# A minibinder against the NADH:ubiquinone oxidoreductase 30kDa subunit domain

An arginine on one of the target's strands meets two helices of the starting binder at once, offering its charged tip to acidic side chains and a packing surface to their neighbours. It belongs to an NADH:ubiquinone oxidoreductase 30kDa subunit domain-containing protein from Bacillota, paired here with an 84-residue minibinder. All structures are computed, so every effect on binding is a prediction rather than a measurement.

Target sequence: MKAEETILRLKEAFSDIGDDLKSPSPLRVFTPFLEPKRFEEVLIYAKDKLDYYRGLHIVGTDEGENLGFTYLVSNADGVILAIREIVPKSNPHIRSMSDIYPAMLMHERELVDLFGAEIEGLPEGPSYPLPDGWPKGQYPMRKEWNPKYFNKMTMTYEPPEEKATDTATAANDNKDNAAKTAADEKSTAGGGASK

Starting binder: SERERILRETLAELEEIAKDYKVLQEAIKMMLYSAKNYKDEIGIFDLIRGLQRYVSMNANDVSQDKKIDFITLIVQYLAFYYNG

Predicted complex (target, then binder):
Amino acid sequence: MKAEETILRLKEAFSDIGDDLKSPSPLRVFTPFLEPKRFEEVLIYAKDKLDYYRGLHIVGTDEGENLGFTYLVSNADGVILAIREIVPKSNPHIRSMSDIYPAMLMHERELVDLFGAEIEGLPEGPSYPLPDGWPKGQYPMRKEWNPKYFNKMTMTYEPPEEKATDTATAANDNKDNAAKTAADEKSTAGGGASK
Amino acid sequence: SERERILRETLAELEEIAKDYKVLQEAIKMMLYSAKNYKDEIGIFDLIRGLQRYVSMNANDVSQDKKIDFITLIVQYLAFYYNG
């Protein structure tokens, strides 16, 4: 099944997205960004009815107020179907598709660590690719994250205050330091990237 | 020869997308060099992840849609290169 037939079958099954399917070449098909429930339906249909049996990769993107996740799957003809979902960055809940595409498991763990996706049904496993001491709530592939403020010796993220107007805080001695003891100086200090 | 044609056509599309973006041109060079010289040492998924990370972190002047299409072509090239 090549891209033209894939488009025809998706249009027949999902008439609401059919006119928004794109095929830049005979070997690539892209869906529009879909809400998570419709994304699941399209992905399952692609596997079960169109024989897109191979999970290849997931591309995460920061879409400003949203996160985009593009699942890349392929068939025996080498056609790549890019099935895309979008969620609010403030509430980035999706379902794991690793029960349907086992190859997606490690890619889904990357979405959690790098983009802060919250993935229901993701099997338990080690943190990946970020090291164990990584600061909670810091997602290095989000646009607002700045590596300049990351201290890989202490595994802390230290942005300037909202310009505390450079004047600030003289008085404050900080209680903030007491934060996570557990941040755990015991962890290996491998920064989130290669050194 | 169909595999060779797809590899050649996919590379041509990658180069066209990348023609105005040094970061994307560099990512193509990294892909070709790594696939040719480290195929047995770097798995296809690790190479794809490394290239995606490089593009995402360094290609700030490239639209997200163009980044996705570029990475999709990287995946397509490497899938045919490793499995052909």
């Amino acid at each position: 099944m090549k891209a033209e037939e894939t488009i025809l079958r998706l249009k027949e099954a999902f008439s609401d997205i059919g006119d928004d399917l794109k095929s830049p070449s005979p070997l690539r098909v892209f869906t529009p960004f879909l809400e998570p429930k419709r994304f699941e339906e399209v992905l399952i249909y692609a596997k079960d009815k169109l024989d897109y049996y191979r999970g290849l990769h997931i591309v995460g993107t920061d879409e400003g107020e949203n996160l985009g996740f593009t699942y890349l799957v392929s068939n025996a003809d080498g056609v790549i179907l890019a099935i895309r979902e979008i969620v609010p960055k403030s509430n980035p809940h999706i379902r794991s598709m690793s029960d349907i595409y086992p190859a997606m498991l490690m890619h889904e763990r990357e979405l959690v660590d790098l983009f802060g996706a919250e993935i229901e049904g993701l099997p338990e496993g080690p943190s990946y690719p970020l090291p164990d001491g990584w600061p909670k709530g810091q997602y290095p592939m989000r646009k607002e994250w700045n590596p300049k403020y990351f201290n890989k010796m202490t595994m802390t993220y230290e942005p300037p205050e909202e310009k505390a107007t450079d004047t600030a805080t003289a008085a404050n001695d900080n209680k903030d330091n007491a934060a996570k003891t557990a941040a755990d100086e015991k962890s290996t200090a491998g920064g989130g990237a290669s050194k | 020869s169909e595999r060779e044609r797809i590899l050649r056509e996919t590379l041509a599309e990658l180069e066209e997308i990348a023609k105005d973006y040094k970061v994307l041109q560099e990512a193509i060079k990294m892909m070709l060099y790594s696939a040719k010289n480290y195929k047995d040492e770097i798995g296809i998924f690790d190479l794809i992840r490394g290239l995606q990370r490089y593009v995402s972190m360094n290609a700030n002047d490239v639209s997200q849609d163009k980044k996705i299409d570029f990475i999709t072509l990287i995946v397509q090239y490497l899938a045919f290169y490793y499995n052909g």

The arginine is target R28. Binder helix 4 lies across it and the adjoining strands, while helix 3 reaches from target H57 toward E110 and M141. Each trial modifies the running best, initially the starting binder.

## The strand surface and its borders

In trial 1, with I to H at position 68, the binder is predicted to hold the target far less firmly. Binder I68 rests against target T61, and the variant has no reliable placement. A polar ring may be a poor substitute for a branched hydrocarbon here.

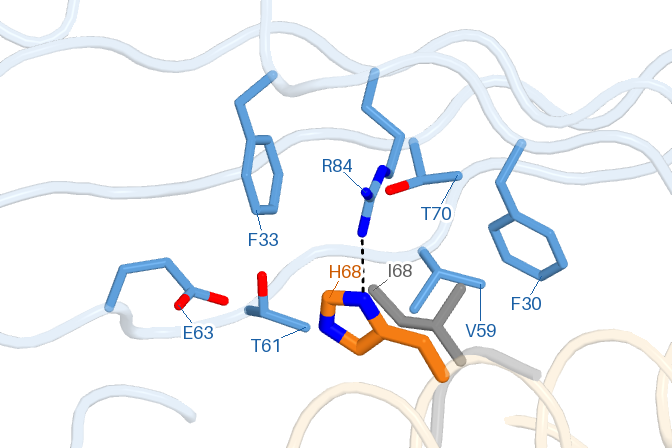
I to H at position 68 near target V59, T61 and T70, with the old side chain gray, the new one orange and target residues blue. These views use one predicted model apiece and draw its polar contacts as dashes; the discussion ignores those that don't recur across predictions.

Trial 2 sets Q to M at position 52 against the running best, and modelled binding is much weaker. Binder Q52 hydrogen-bonds to target H57 and lies against H57 and V59. The variant's pose is uncertain, but methionine lacks the amide, so losing that bond is a plausible cost.

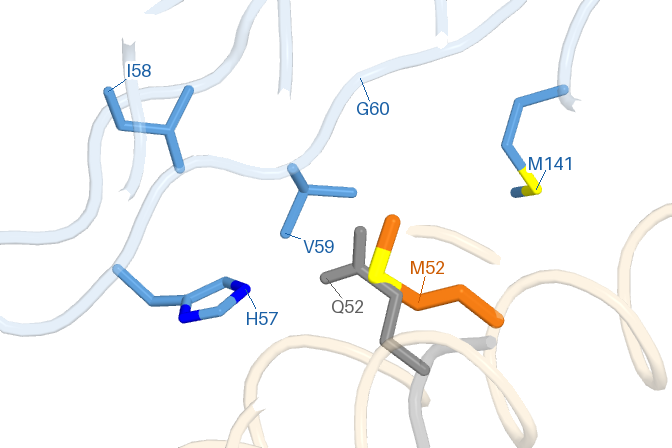
Q to M at position 52, near target H57 and V59.

Trial 3 combines D to Y at position 65 with V to N at position 75, giving what is predicted to be a far worse binder. Binder D65 forms a salt bridge with target R84, and V75 nestles among target L56, H57, L72 and I80. No dependable pose emerges; either losing the charge or putting an amide in a largely nonpolar patch could be responsible.

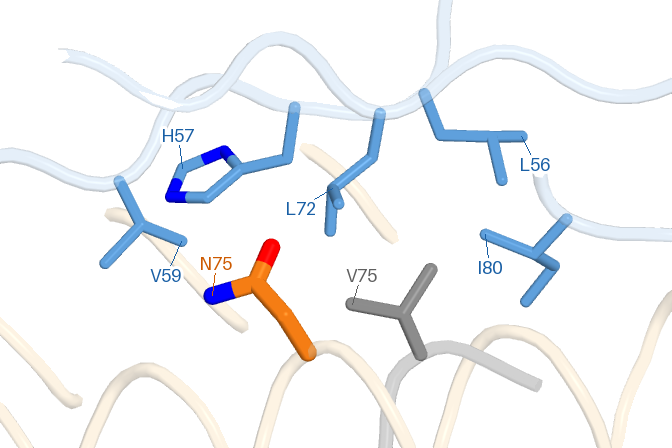
V to N at position 75, among target L56, H57, L72 and I80.

According to the model, trial 4, E to Q at position 13 with R to G at position 49, likely has little effect on binding. Binder Q13 replaces a salt bridge to target R28 with a hydrogen bond. Glycine gives up the arginine's salt bridge to target E110 and hydrogen bond to Y128. New packing, of binder R53 on target L114 and binder S56 on target M141, may compensate. Neither change is kept.

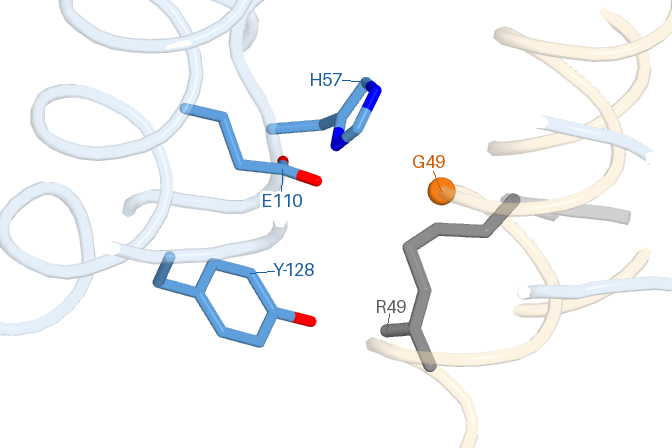
R to G at position 49, with target H57, E110 and Y128.

The trial 5 variant, I to V at position 71, is expected to bind worse. Binder I71 touches target V59, and valine, one carbon smaller, may not reach as well, although the variant cannot be placed reliably enough to tell.

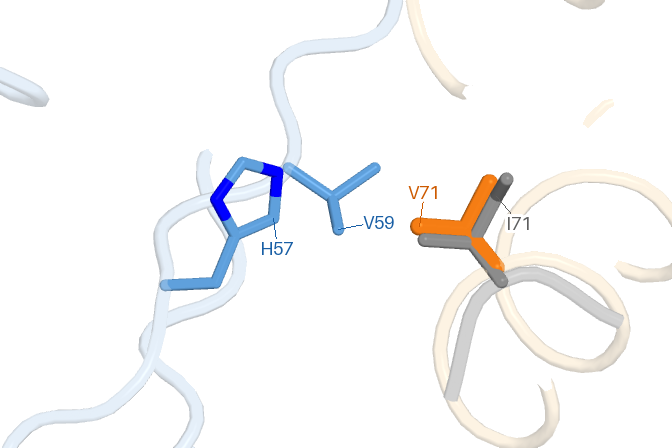
I to V at position 71, beside target H57 and V59.

In trial 6, after Q to Y at position 64 and V to F at position 75, predicted binding is sharply reduced. Binder Q64 lies against target T61 and E63 and hydrogen-bonds to the D62 backbone. With no trustworthy pose, loss of that bond cannot be separated from possible crowding by phenylalanine in the valine's niche.

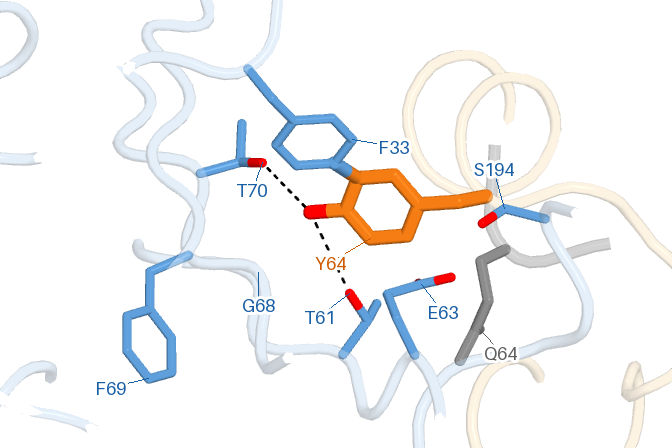
Q to Y at position 64, near target T61 and E63.

## The patches around target L56 and R28

In trial 7, with F to D at position 45, the binder is predicted to hold the target more firmly, and this becomes the running best. The phenylalanine leans on target L56, whereas aspartate meets target H107. A small acidic group may suit that histidine's surroundings, though binder R53 loses its salt bridge to target E110, so the contacts explain the gain only partly.

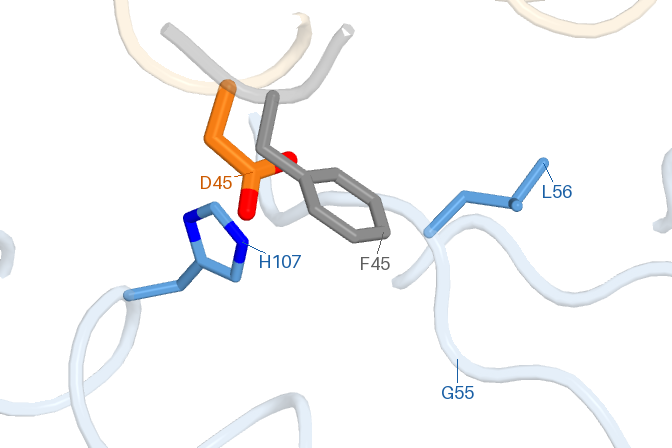
F to D at position 45, with target L56 and H107.

Trial 8 compares I to Y at position 6 with the running best, and computed binding is weaker. The isoleucine on helix 1 packs against target L27; tyrosine only grazes target D77. The binder shifts and its Q52 loses the hydrogen bond to target H57, suggesting that the larger ring disturbs distant contacts.

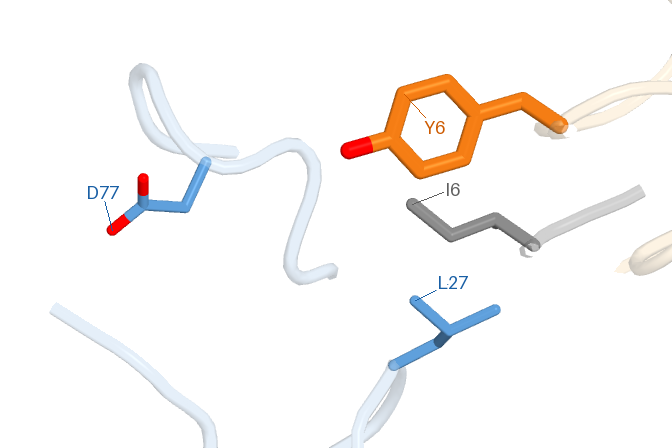
I to Y at position 6, near target L27 and D77.

Trial 9, L to D at position 73, yields a much worse binder in the prediction. Aspartate exchanges leucine's packing on target R28 for a salt bridge, but in the shifted pose binder D69 loses its own bridge to R28 and binder F80 leaves target G78. The new charge pair appears merely to displace an existing one, at the expense of packing.

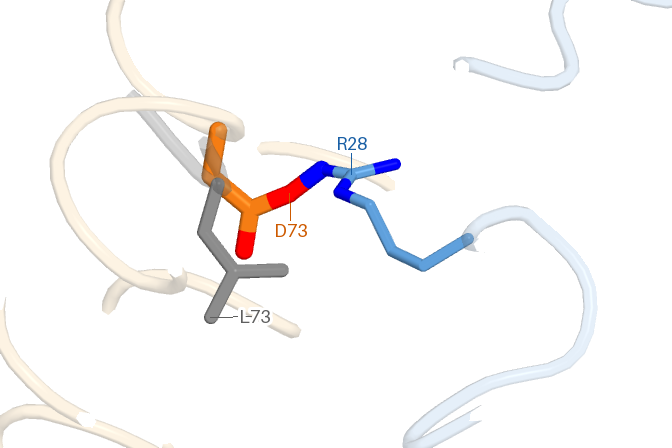
L to D at position 73, beside target R28.

From what the model says, A to M at position 79, in trial 10, likely enhances binding. Alanine makes no lasting contact, while methionine reaches target L56, G78 and I80, plausibly filling unused hydrophobic space. The pose adjusts, and binder R53 regains its salt bridge to target E110. The change is carried forward alongside D45.

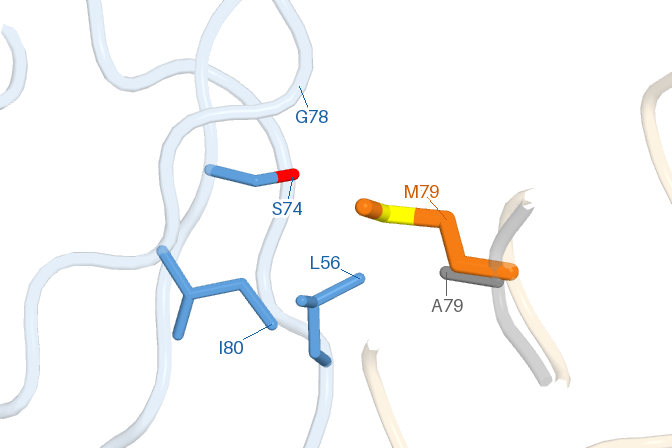
A to M at position 79, among target L56, S74, G78 and I80.

## The polar contacts of helices 3 and 4

The trial 11 variant, R to N at position 49 with M to Q at position 57, is predicted to bind worse. Binder N49 hydrogen-bonds to target E110 in place of a salt bridge, and Q57 loses methionine's packing on target M141. Since trial 4 tolerates removal of the arginine, the methionine may matter more, but neither change is isolated.

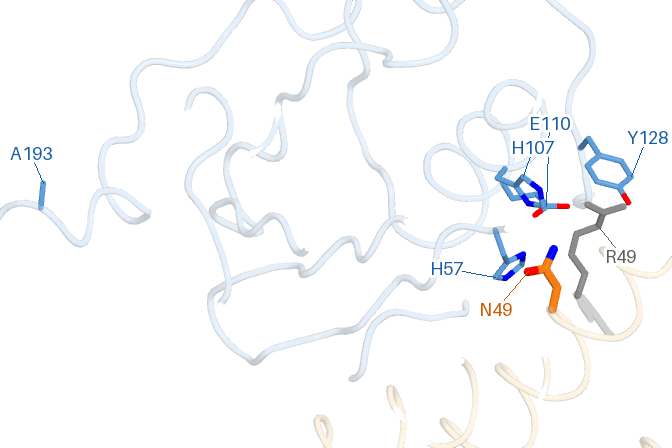
R to N at position 49, near target H107, E110 and Y128.

In trial 12, after D to S at position 69 and Q to N at position 76, modelled binding is reduced. Serine forfeits the salt bridge to target R28. Asparagine still touches target I80 but lacks glutamine's hydrogen bond to the target L27 backbone. Either lost polar link could account for the decline.

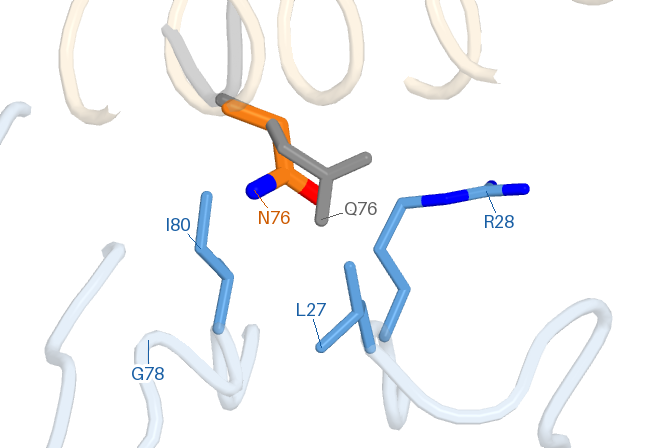
Q to N at position 76, with target L27, R28 and I80.

In trial 13, with L to Y at position 73, the binder is expected to hold the target far less firmly. No reliable pose shows where the ring goes. Together with trial 9, this suggests that the surface of target R28 suits a moderate aliphatic side chain here better than an acid or a bulky aromatic.

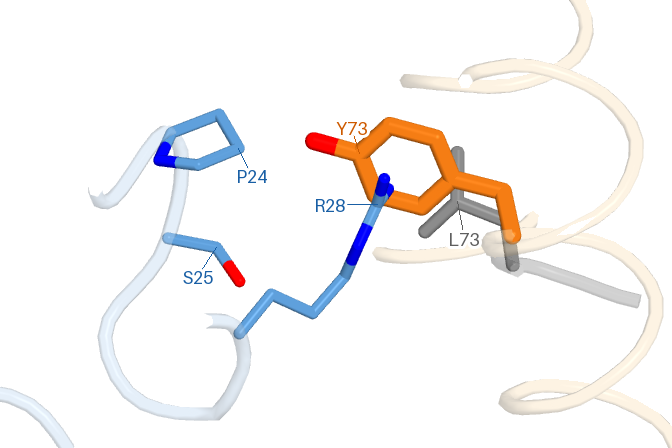
L to Y at position 73, near target P24, S25 and R28.

## From helix 2 to the surfaces at target V59 and F30

Trial 14 sets Y to E at position 38 against the running best, and predicted binding is about equivalent. Neither side chain on helix 2 contacts the target consistently, which may explain the indifference despite some rearrangement along helix 4. The change is not retained.

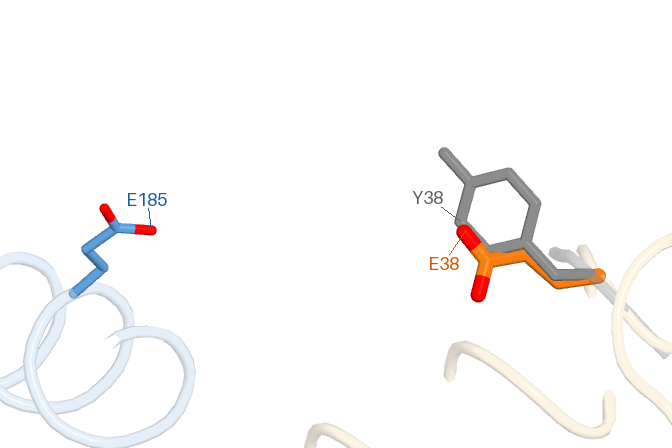
Y to E at position 38, with target E185.

Trial 15 pairs Q to S at position 52 with S to L at position 56, producing a binder modelled as better and a new running best. Binder S52 preserves the hydrogen bond to target H57. At binder position 56, serine only brushes target M141, whereas leucine packs against both V59 and M141. Binder R53 also settles against target E110, L114 and M141. Added nonpolar contact with the polar link intact is a reasonable explanation, but the credit belongs to the pair.

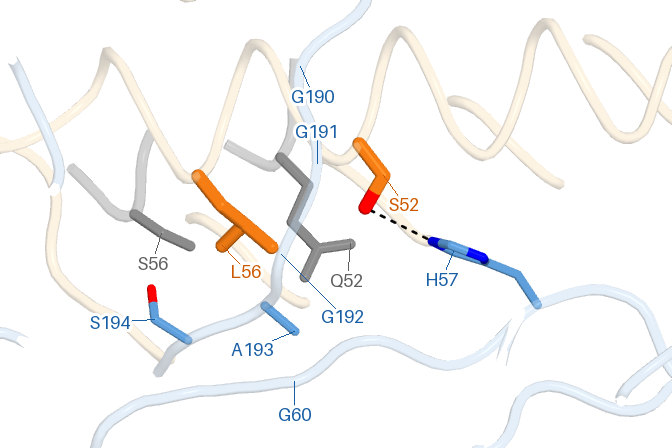
Q to S at position 52 and S to L at position 56, near target H57 and G60.

By the model's account, trial 16, T to Q at position 72 with Q to W at position 76, likely diminishes binding greatly. Binder T72 fits among target R28, F30 and I80, and binder Q76 now rests on target L27. Both replacements are larger and may overcrowd this surface, though the variant cannot be positioned with confidence.

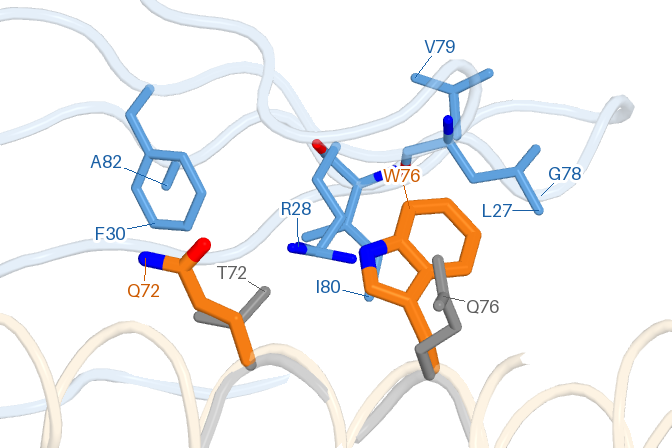
T to Q at position 72 and Q to W at position 76, laid onto the earlier design's pose near target L27, R28, F30 and I80.

The trial 17 variant, L to F at position 56, is predicted to bind worse. Phenylalanine keeps leucine's contacts with target V59 and M141 and adds T61 as the pose shifts. The contacts alone do not explain the loss; accommodating the ring may compromise the fit elsewhere.

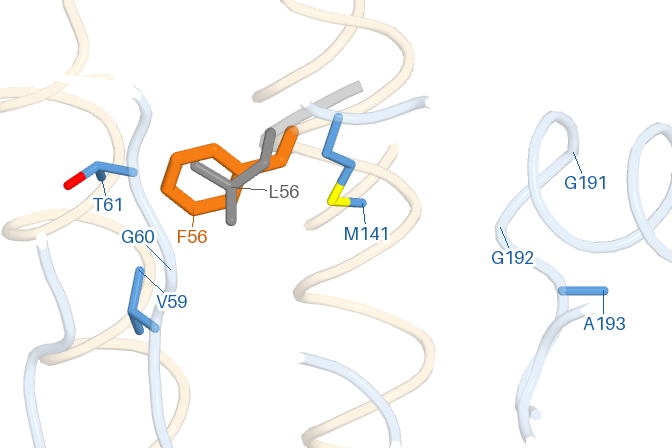
L to F at position 56, with target V59, T61 and M141.

## The interface as a whole

The best design overall is that of trial 15, predicted to bind far better than the start, with a confidently modelled interface. It carries F to D at position 45, Q to S at position 52, S to L at position 56 and A to M at position 79.

Final binder: SERERILRETLAELEEIAKDYKVLQEAIKMMLYSAKNYKDEIGIDDLIRGLSRYVLMNANDVSQDKKIDFITLIVQYLMFYYNG

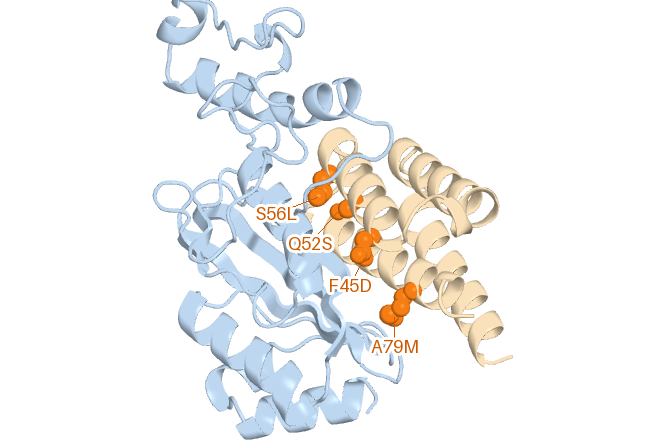
The whole final complex, with the target pale blue, the binder pale orange and side chains that differ from the start as orange spheres.

The predictions favor a helix 4 that presents closely fitted nonpolar side chains to the target's strands: binder I68 on target T61, I71 on target V59, L73 on target R28, and M79 reaching target L56 and I80. Paired changes suggest, less directly, keeping binder T72 and V75 compact, retaining the glutamines at 64 and 76, and leaving D65 and D69 opposite target R84 and R28.

On helix 3, they favor aspartate over phenylalanine at 45, although its contact with target H107 does not persist. They also favor a hydrogen-bonding residue at 52 for target H57, together with leucine at 56 and possibly methionine at 57 against target M141. On helix 1, isoleucine at 6 suits target L27. The substitutions to avoid are those predicted to weaken binding even on their own: aromatic rings at binder positions 6, 56 and 73, methionine at 52, histidine at 68, a shorter side chain at 71, and an acid at 73 that appears to compete for an arginine already engaged.